Nanobody variants against a bacterial nucleotidyltransferase domain protein

The target is a bacterial polymerase beta nucleotidyltransferase domain-containing protein. The site combines a loop and helix near the N-terminus of the chain shown with a strand at its C-terminus.

Target sequence: MNQFGISDKSFQLLLDTFIHYTQVEEVILFGSRAKGNYKKGSDIDLAIKGKECSASLALTLQSYINEELPIPYTVDVIDYNSLNHKELKEHIDRVGIKFYKR

Starting binder, a 126-residue nanobody (VHH): QVQLVESGGGLVQPGGSLRLSCVASGFDDDDQSAQIFGWFRQAPGKEREGLSRIVVTVVILTSYSDSVKGRFTISRDNAKNTVYLQMNSLKPEDTAVYYCARGKGAGLDESDYDYWGQGTQVTVSS

Predicted complex (target, then binder):
Amino acid sequence: MNQFGISDKSFQLLLDTFIHYTQVEEVILFGSRAKGNYKKGSDIDLAIKGKECSASLALTLQSYINEELPIPYTVDVIDYNSLNHKELKEHIDRVGIKFYKR
Amino acid sequence: QVQLVESGGGLVQPGGSLRLSCVASGFDDDDQSAQIFGWFRQAPGKEREGLSRIVVTVVILTSYSDSVKGRFTISRDNAKNTVYLQMNSLKPEDTAVYYCARGKGAGLDESDYDYWGQGTQVTVSS
């Protein structure tokens, strides 16, 4: 169990997913797990970055992770560059932790 | 010049131990990029097989094939330029050429690794 409350097995499954998708240049952890105030049932909030990333890719990754991976977490995946919400983008910029960088 | 150099191979008796080292140099990655290293081996007449992987990101993750799990341990030095394979309880069937590899792989498949060392011979024999 790491500092984000994510098991090594689950972290490895998530990481291997993003490694496989070469459009993804960087993954940022945000939300309560990045701030350190998460609860046992808190989502894992991830933002993907990359010139070839899209909202469609984020939804594809989110669906795959939640439906196919044997992990005990609910994972939200968003595309950073597609965000229209100023407050969410500022939150990610302020508290985000590099989950993975290619 | 990108380079991976293995060392530490040799002759060892069954039940013995050996520590392999892999020194990586010339990679342009910085502290922020994920670093993925693997150990592979190829015995005479067999396909090259993946043994272990270490991934260094915001956390450090290790993976092992079933054939070596519990006997071999992959690790990395504090200076982050050397990867080790500690091999315990060695058996004659562990006799092979051992390779260090670097890549962006998702597992222990050799197609996931872009850079390879020259190999170091390990012989387990009485």

Numbering is sequential along each chain and follows no antibody scheme. The target's loop supplies Asn2, Gln3 and Phe4, and its helix supplies Asp8, Phe11, Gln12, Leu15, Asp16 and Ile19. The strand contributes Ile97 to Lys101, followed by the terminal Arg102. All structures and outcomes here are computed predictions, untested by experiment. Each step makes one substitution in the parent sequence, meaning the best design so far.

Step 1. Quick pass on R53Y: it seems to hurt predicted binding badly. In the parent, Arg53 of the binder's CDR2 forms a salt bridge with target Asp16. With tyrosine there, the binder has no reliable placement. A rigid, neutral ring probably cannot replace a long, flexible, charged side chain beside this polar part of the helix. Arg53 stays.

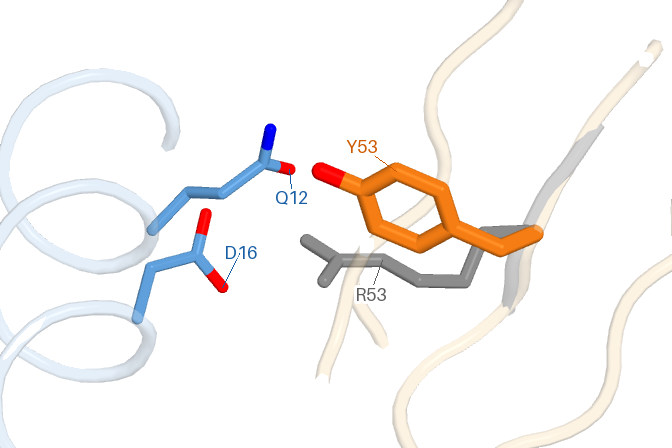
R53Y laid onto the parent's pose near target Gln12 and Asp16, with the old side chain in gray, the new one in orange and target residues in blue. Dashes in these pictures mark polar contacts in a single prediction; the text counts only contacts that most of the models share.

Step 2. The Q32G variant's modelled engagement with the target likely intensifies. Gln32 in CDR1 rests against target Lys98, whereas glycine only grazes Lys98 and Lys101. A hydrogen bond from binder Ser63 to target Gln12 also disappears. The contacts do not explain the gain, though glycine may let the loop adopt a more comfortable shape. Q32G is carried forward.

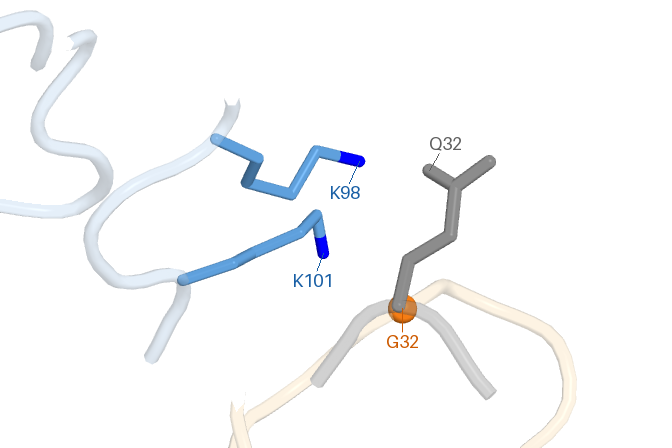
Q32G with target Lys98 and Lys101.

Step 3. The predicted effect of G32D on binding, judged against the parent sequence, is a reduction. Where glycine makes only glancing contact, aspartate lies against target Lys98 and forms a salt bridge with it. Binder Asp30 also pairs with target Lys101. These additions look favorable, so the cost may lie in lost backbone freedom, which would fit glycine's advantage over glutamine too. Gly32 stays.

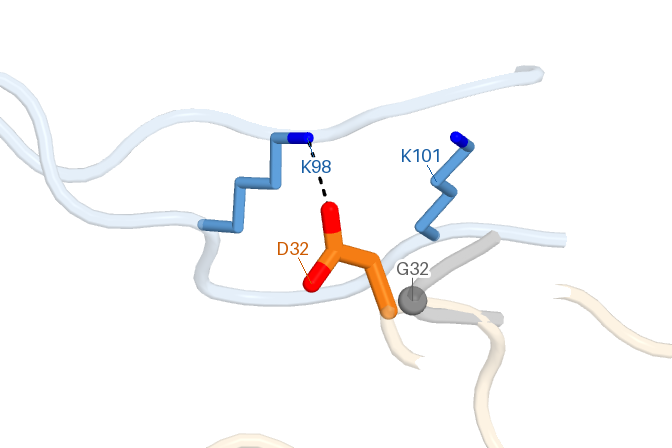
G32D with target Lys98 and Lys101.

Step 4. Quick pass on L61S: computed binding seems to suffer severely. Leu61 in CDR2 sits against Asp8, Phe11 and Gln12 on the target helix, and the serine variant finds no dependable pose. A small hydroxyl side chain probably cannot cover the Phe11 ring as leucine does. Leu61 stays.

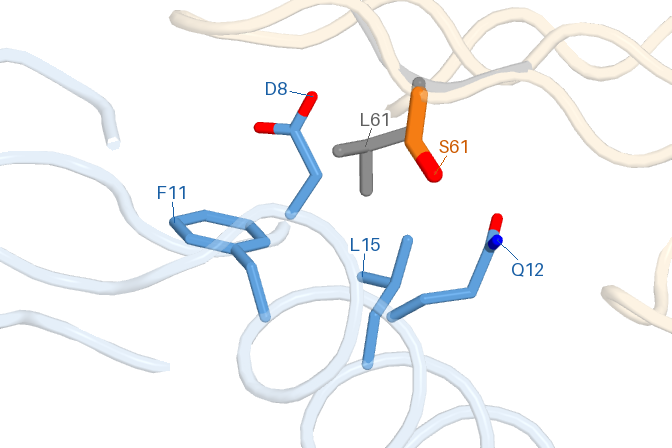
L61S laid onto the parent's pose, with target Asp8, Phe11, Gln12 and Leu15.

Step 5. The L61I variant's engagement with the target is predicted to fade sharply. Isoleucine still meets target Phe11 and Gln12 but loses leucine's contact with Asp8. The two side chains are equal in size and both hydrophobic, but isoleucine branches closer to the backbone, suggesting that shape matters here. The parent is unchanged.

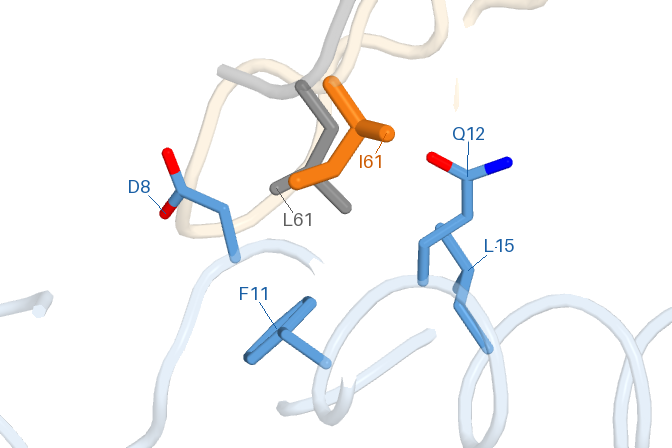
L61I with target Asp8, Phe11, Gln12 and Leu15.

Step 6. The computed effect of V59Y on binding, relative to the parent sequence, is a large reduction. Val59 in CDR2 nestles against target Asn2 and Phe11. The tyrosine variant cannot be placed with confidence, perhaps because its ring is too large for the space where loop and helix meet. Val59 stays.

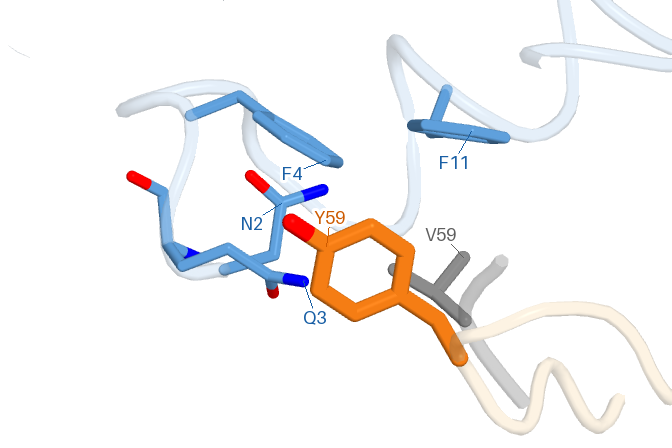
V59Y laid onto the parent's pose, with target Asn2, Gln3, Phe4 and Phe11.

Step 7. Quick pass on L61Q: it seems to hurt predicted binding greatly. Leucine's fit against target Asp8, Phe11 and Gln12 gives way to an uncertain pose. Glutamine has the length that serine lacks, but its tip is polar. Together, the substitutions at binder position 61 suggest a need for both leucine's hydrophobicity and its shape, and leucine is kept.

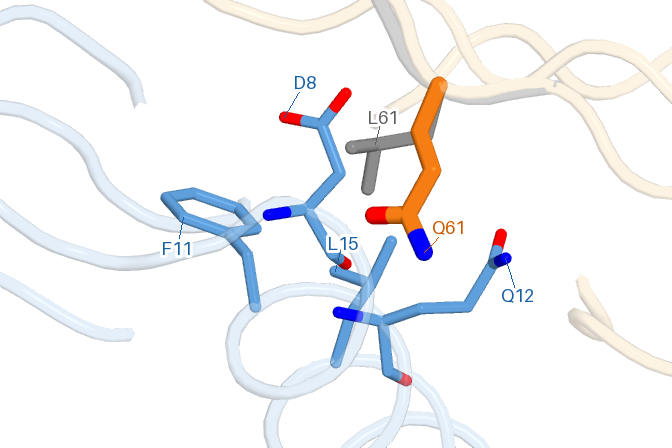
L61Q laid onto the parent's pose, with target Asp8, Phe11, Gln12 and Leu15.

Step 8. The A106L variant's engagement with the target is expected to intensify. In the current parent, Ala106 of CDR3 contacts target Ile19 and His20. Leucine spreads along the helix over Gln12, Leu15, Asp16 and Ile19, plausibly burying more hydrophobic surface. Elsewhere, binder Asp31 gains a backbone hydrogen bond to target Lys98. Binder Arg53 loses its salt bridge with target Asp16, so that bridge alone may not account for step 1. A106L joins Q32G in the parent sequence.

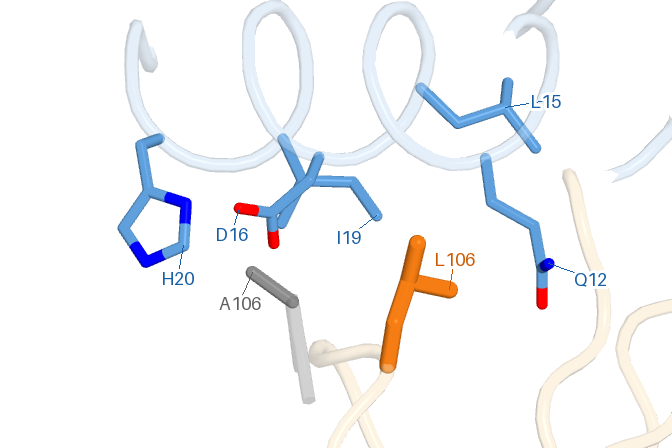
A106L with target Gln12, Leu15, Asp16, Ile19 and His20.

Step 9. The effect of A34R on modelled binding, judged against the new parent, is a steep reduction. Ala34 in CDR1 lies against target Tyr100, and its backbone hydrogen-bonds to that of target Lys101. Arginine leaves no trustworthy pose. Such a close approach of the main chains probably leaves little room for a long side chain. Ala34 stays.

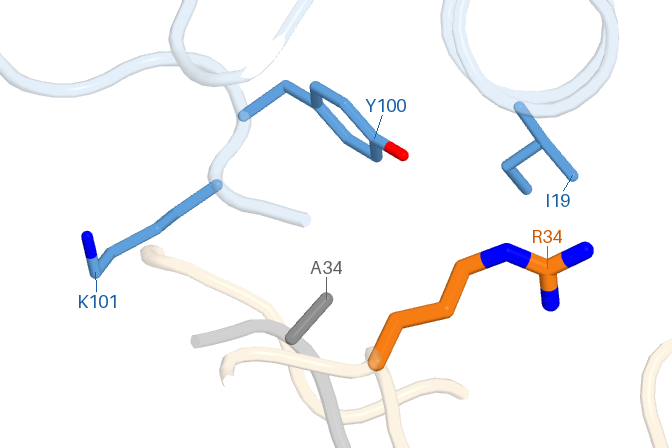
A34R with target Ile19, Tyr100 and Lys101.

Step 10. Quick pass on S33E: it seems to weaken predicted binding. Ser33 in CDR1 hydrogen-bonds to the backbone of target Arg102, while glutamate leans on target Lys101 instead. Binder Asp30 gains a salt bridge to that lysine, and binder Asp31 loses its packing against it. The longer side chain may fit poorly despite the complementary charge nearby. The substitution is dropped.

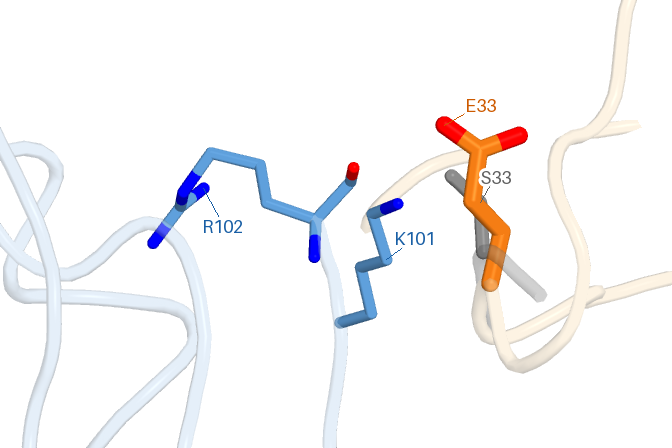
S33E with target Lys101 and Arg102.

Step 11. The S33F variant's modelled engagement likely fades a great deal. Serine reaches the backbone of target Arg102, but with phenylalanine no convincing complex emerges. The ring is bulky and has no hydroxyl, and either feature could count against it at the end of the target strand. The parent is unchanged.

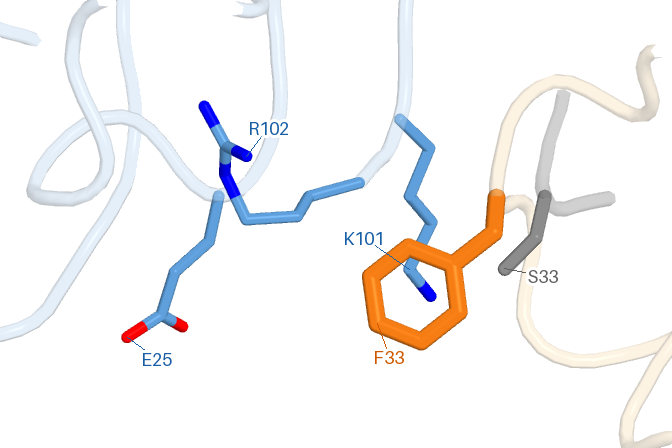
S33F with target Glu25, Lys101 and Arg102.

Step 12. The predicted effect of T57G on binding, compared with the parent sequence, is a large reduction. Thr57 in CDR2 only brushes target Phe11, Leu15 and Phe99, yet the glycine variant has no reliable pose. Such light contacts do not explain the size of the loss. Threonine may help hold the loop in shape for its neighbors, and it is retained.

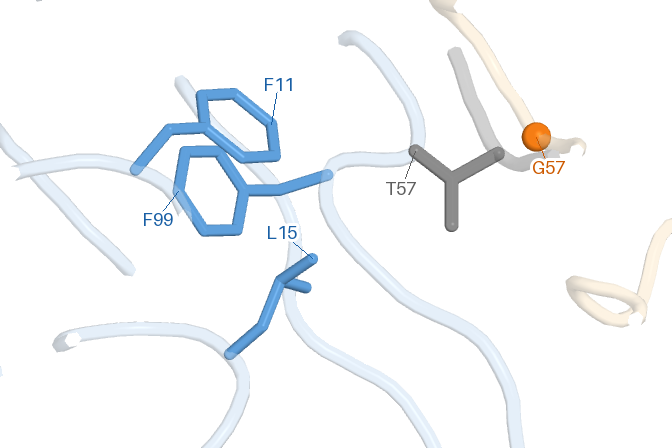
T57G laid onto the parent's pose, with target Phe11, Leu15 and Phe99.

Step 13. Quick pass on V58K: it seems to damage computed binding heavily. Val58 in CDR2 presses against the rings of target Phe4 and Phe11, and the lysine variant's placement is uncertain. A long, charged side chain is probably a poor match for a snug aromatic patch. Val58 stays.

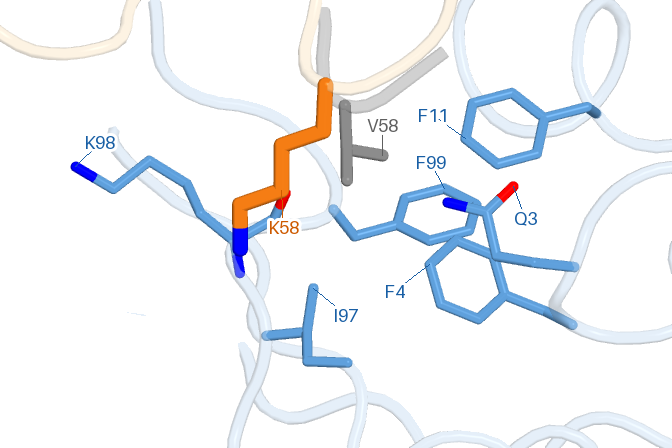
V58K laid onto the parent's pose, with target Gln3, Phe4, Phe11, Ile97, Lys98 and Phe99.

Step 14. The V58L variant's engagement is predicted to fade steeply. Leucine preserves the hydrophobic character that valine brings to target Phe4 and Phe11, but it too gives no dependable pose. Charge is therefore unlikely to be the whole problem at this position, which appears to need valine's compact, branched shape. The substitution is dropped.

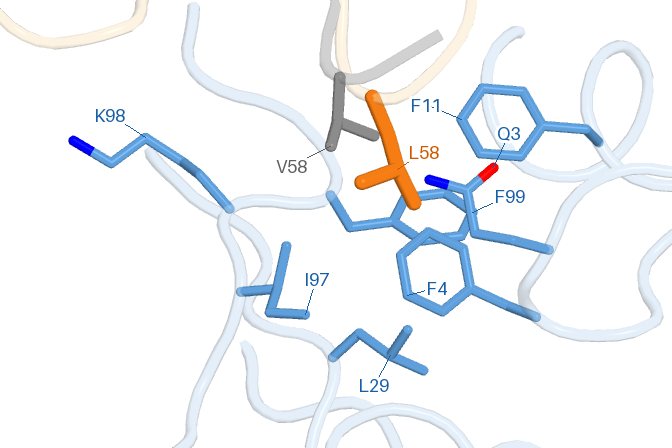
V58L with target Gln3, Phe4, Phe11, Leu29, Ile97, Lys98 and Phe99.

Step 15. The effect of L106G on expected binding, judged against the parent sequence, is a major reduction. Leucine covers target Gln12, Leu15, Asp16 and Ile19, while glycine scarcely reaches Asp16 and Ile19. Binder Asp31 also loses its packing against target Lys101. Removing the side chain presumably uncovers the helix's hydrophobic face. Leu106 stays.

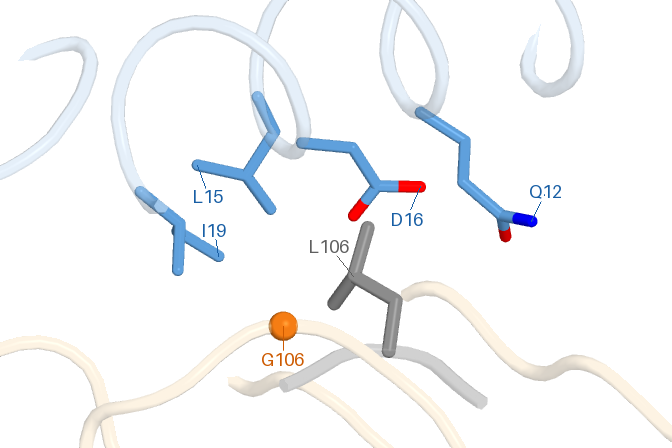
L106G with target Gln12, Leu15, Asp16 and Ile19.

Step 16. Quick pass on S33Y: it seems to hurt modelled binding severely. Tyrosine trades serine's hydrogen bond to the target Arg102 backbone for contact with target Lys98 and Lys101. Over in CDR2, binder Val58 loses its packing against target Phe11. Accommodating the ring may shift the binder at the expense of that hydrophobic contact. The parent is unchanged.

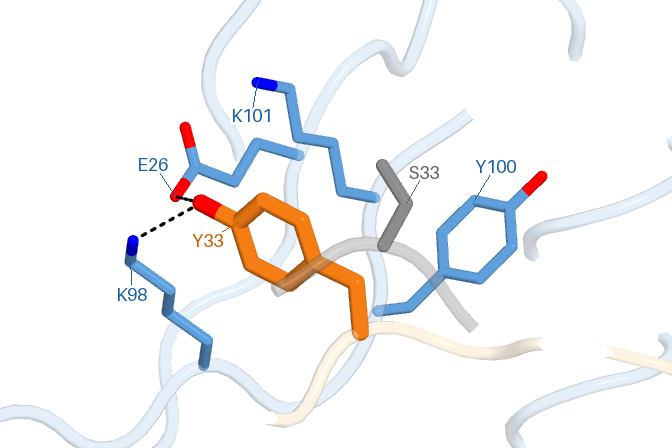
S33Y with the old binder laid onto the new pose, showing target Glu26, Lys98, Tyr100 and Lys101.

Step 17. The L106E variant's computed engagement likely fades. Glutamate keeps contact with target Asp16 and Ile19 and adds packing and a hydrogen bond to His20, but gives up Gln12 and Leu15. Binder Arg53 regains its salt bridge to target Asp16, and binder Val55 meets target Leu15. Meanwhile, binder Asp31 loses its hydrogen bond to target Lys98 and its packing against Lys101. The gains apparently fail to offset these losses, and Leu106 stays.

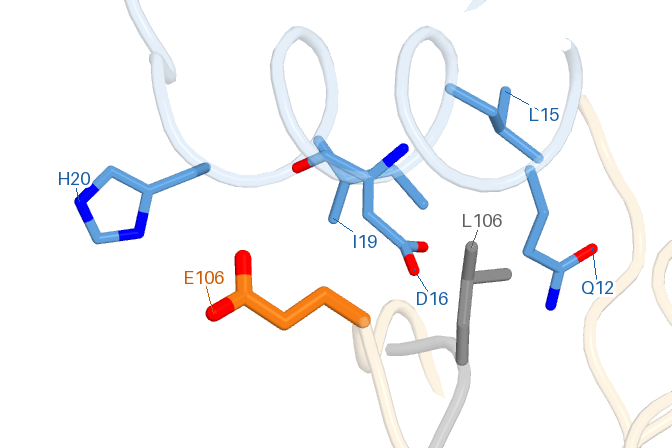
L106E with target Gln12, Leu15, Asp16, Ile19 and His20.

Step 18. The predicted effect of S33T on binding, judged against the parent sequence, is an improvement. Threonine lacks serine's hydrogen bond to the target Arg102 backbone and only skims Lys101 and Arg102. Binder Asp30 takes over from Asp31 in packing against target Lys101 and forms a salt bridge with it. That bridge also appears with G32D and S33E, so it is not a sufficient explanation. Across the variants at position 33, small size seems to matter more than the hydrogen bond, and threonine's branch may steady the loop. S33T is carried forward.

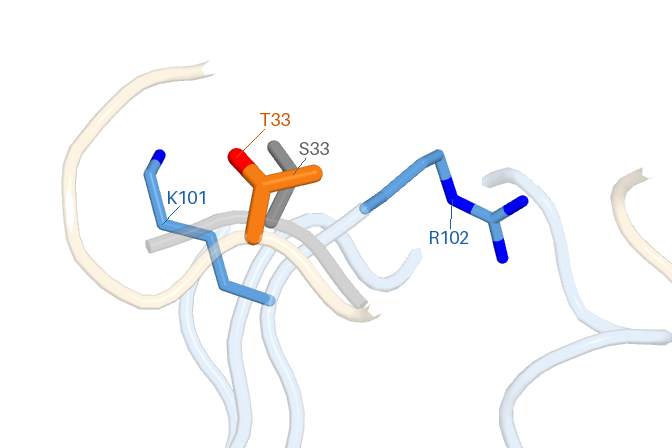
S33T with target Lys101 and Arg102.

Step 19. Quick pass on L106Q: predicted binding seems to drop sharply. Leucine lies along target Gln12, Leu15, Asp16 and Ile19, whereas the glutamine variant cannot be placed reliably. This fits a preference for a sizeable hydrophobic side chain, although the contacts do not settle why glutamate costs less than glutamine. Leu106 stays.

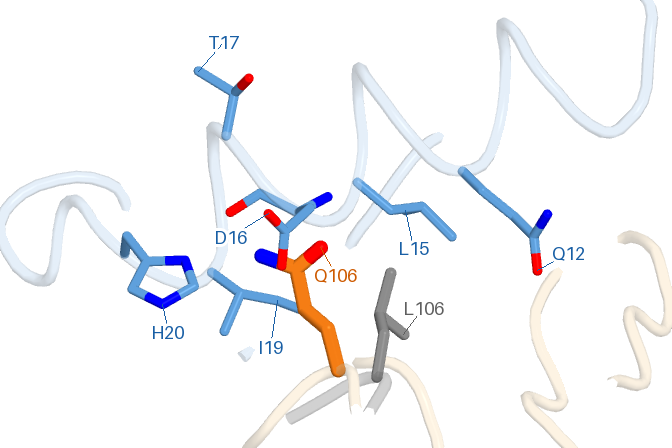
L106Q laid onto the parent's pose, with target Gln12, Leu15, Asp16, Thr17, Ile19 and His20.

The best design of the series is Q32G+S33T+A106L. It ranks far above the start in predicted binding, and its interface is modelled with confidence.

Final sequence: QVQLVESGGGLVQPGGSLRLSCVASGFDDDDGTAQIFGWFRQAPGKEREGLSRIVVTVVILTSYSDSVKGRFTISRDNAKNTVYLQMNSLKPEDTAVYYCARGKGLGLDESDYDYWGQGTQVTVSS

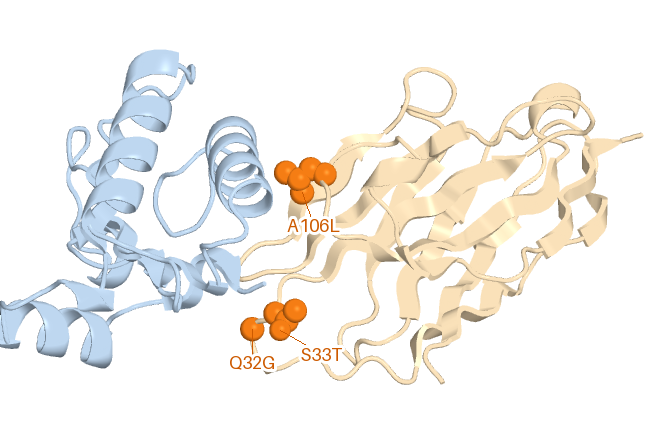
The whole final complex, with the target in pale blue, the binder in pale orange and the side chains changed by Q32G+S33T+A106L as orange spheres.

The predictions favor a binder that covers this target's hydrophobic surface with closely fitting aliphatic side chains. In CDR2, Val58 meets target Phe4, Phe11 and Ile97, Val59 meets target Asn2 and Phe11, and Leu61 meets target Asp8, Phe11 and Gln12. Binder Thr57 rests on target Leu15, and binder Arg53 supplies a long polar side chain that hydrogen-bonds to target Gln12 in the final model. In CDR3, leucine is the best residue tried at position 106, where it covers the helix around target Leu15 and Ile19.

Along the target strand, the predictions favor small CDR1 residues: glycine at 32, threonine at 33 and alanine at 34, the last lying against target Tyr100 and pairing its backbone with Lys101. Beside them, binder Asp30 offers a negative charge to target Lys101, and binder Asp31 makes a backbone hydrogen bond to target Lys98.

The models argue against bulk at binder positions 33, 34 and 59, tyrosine at 53, glycine at 57 or 106, and polar replacements at 58, 61 or 106. Even the conservative V58L and L61I substitutions fare very poorly, and an added salt bridge or hydrogen bond does not by itself mean stronger predicted binding.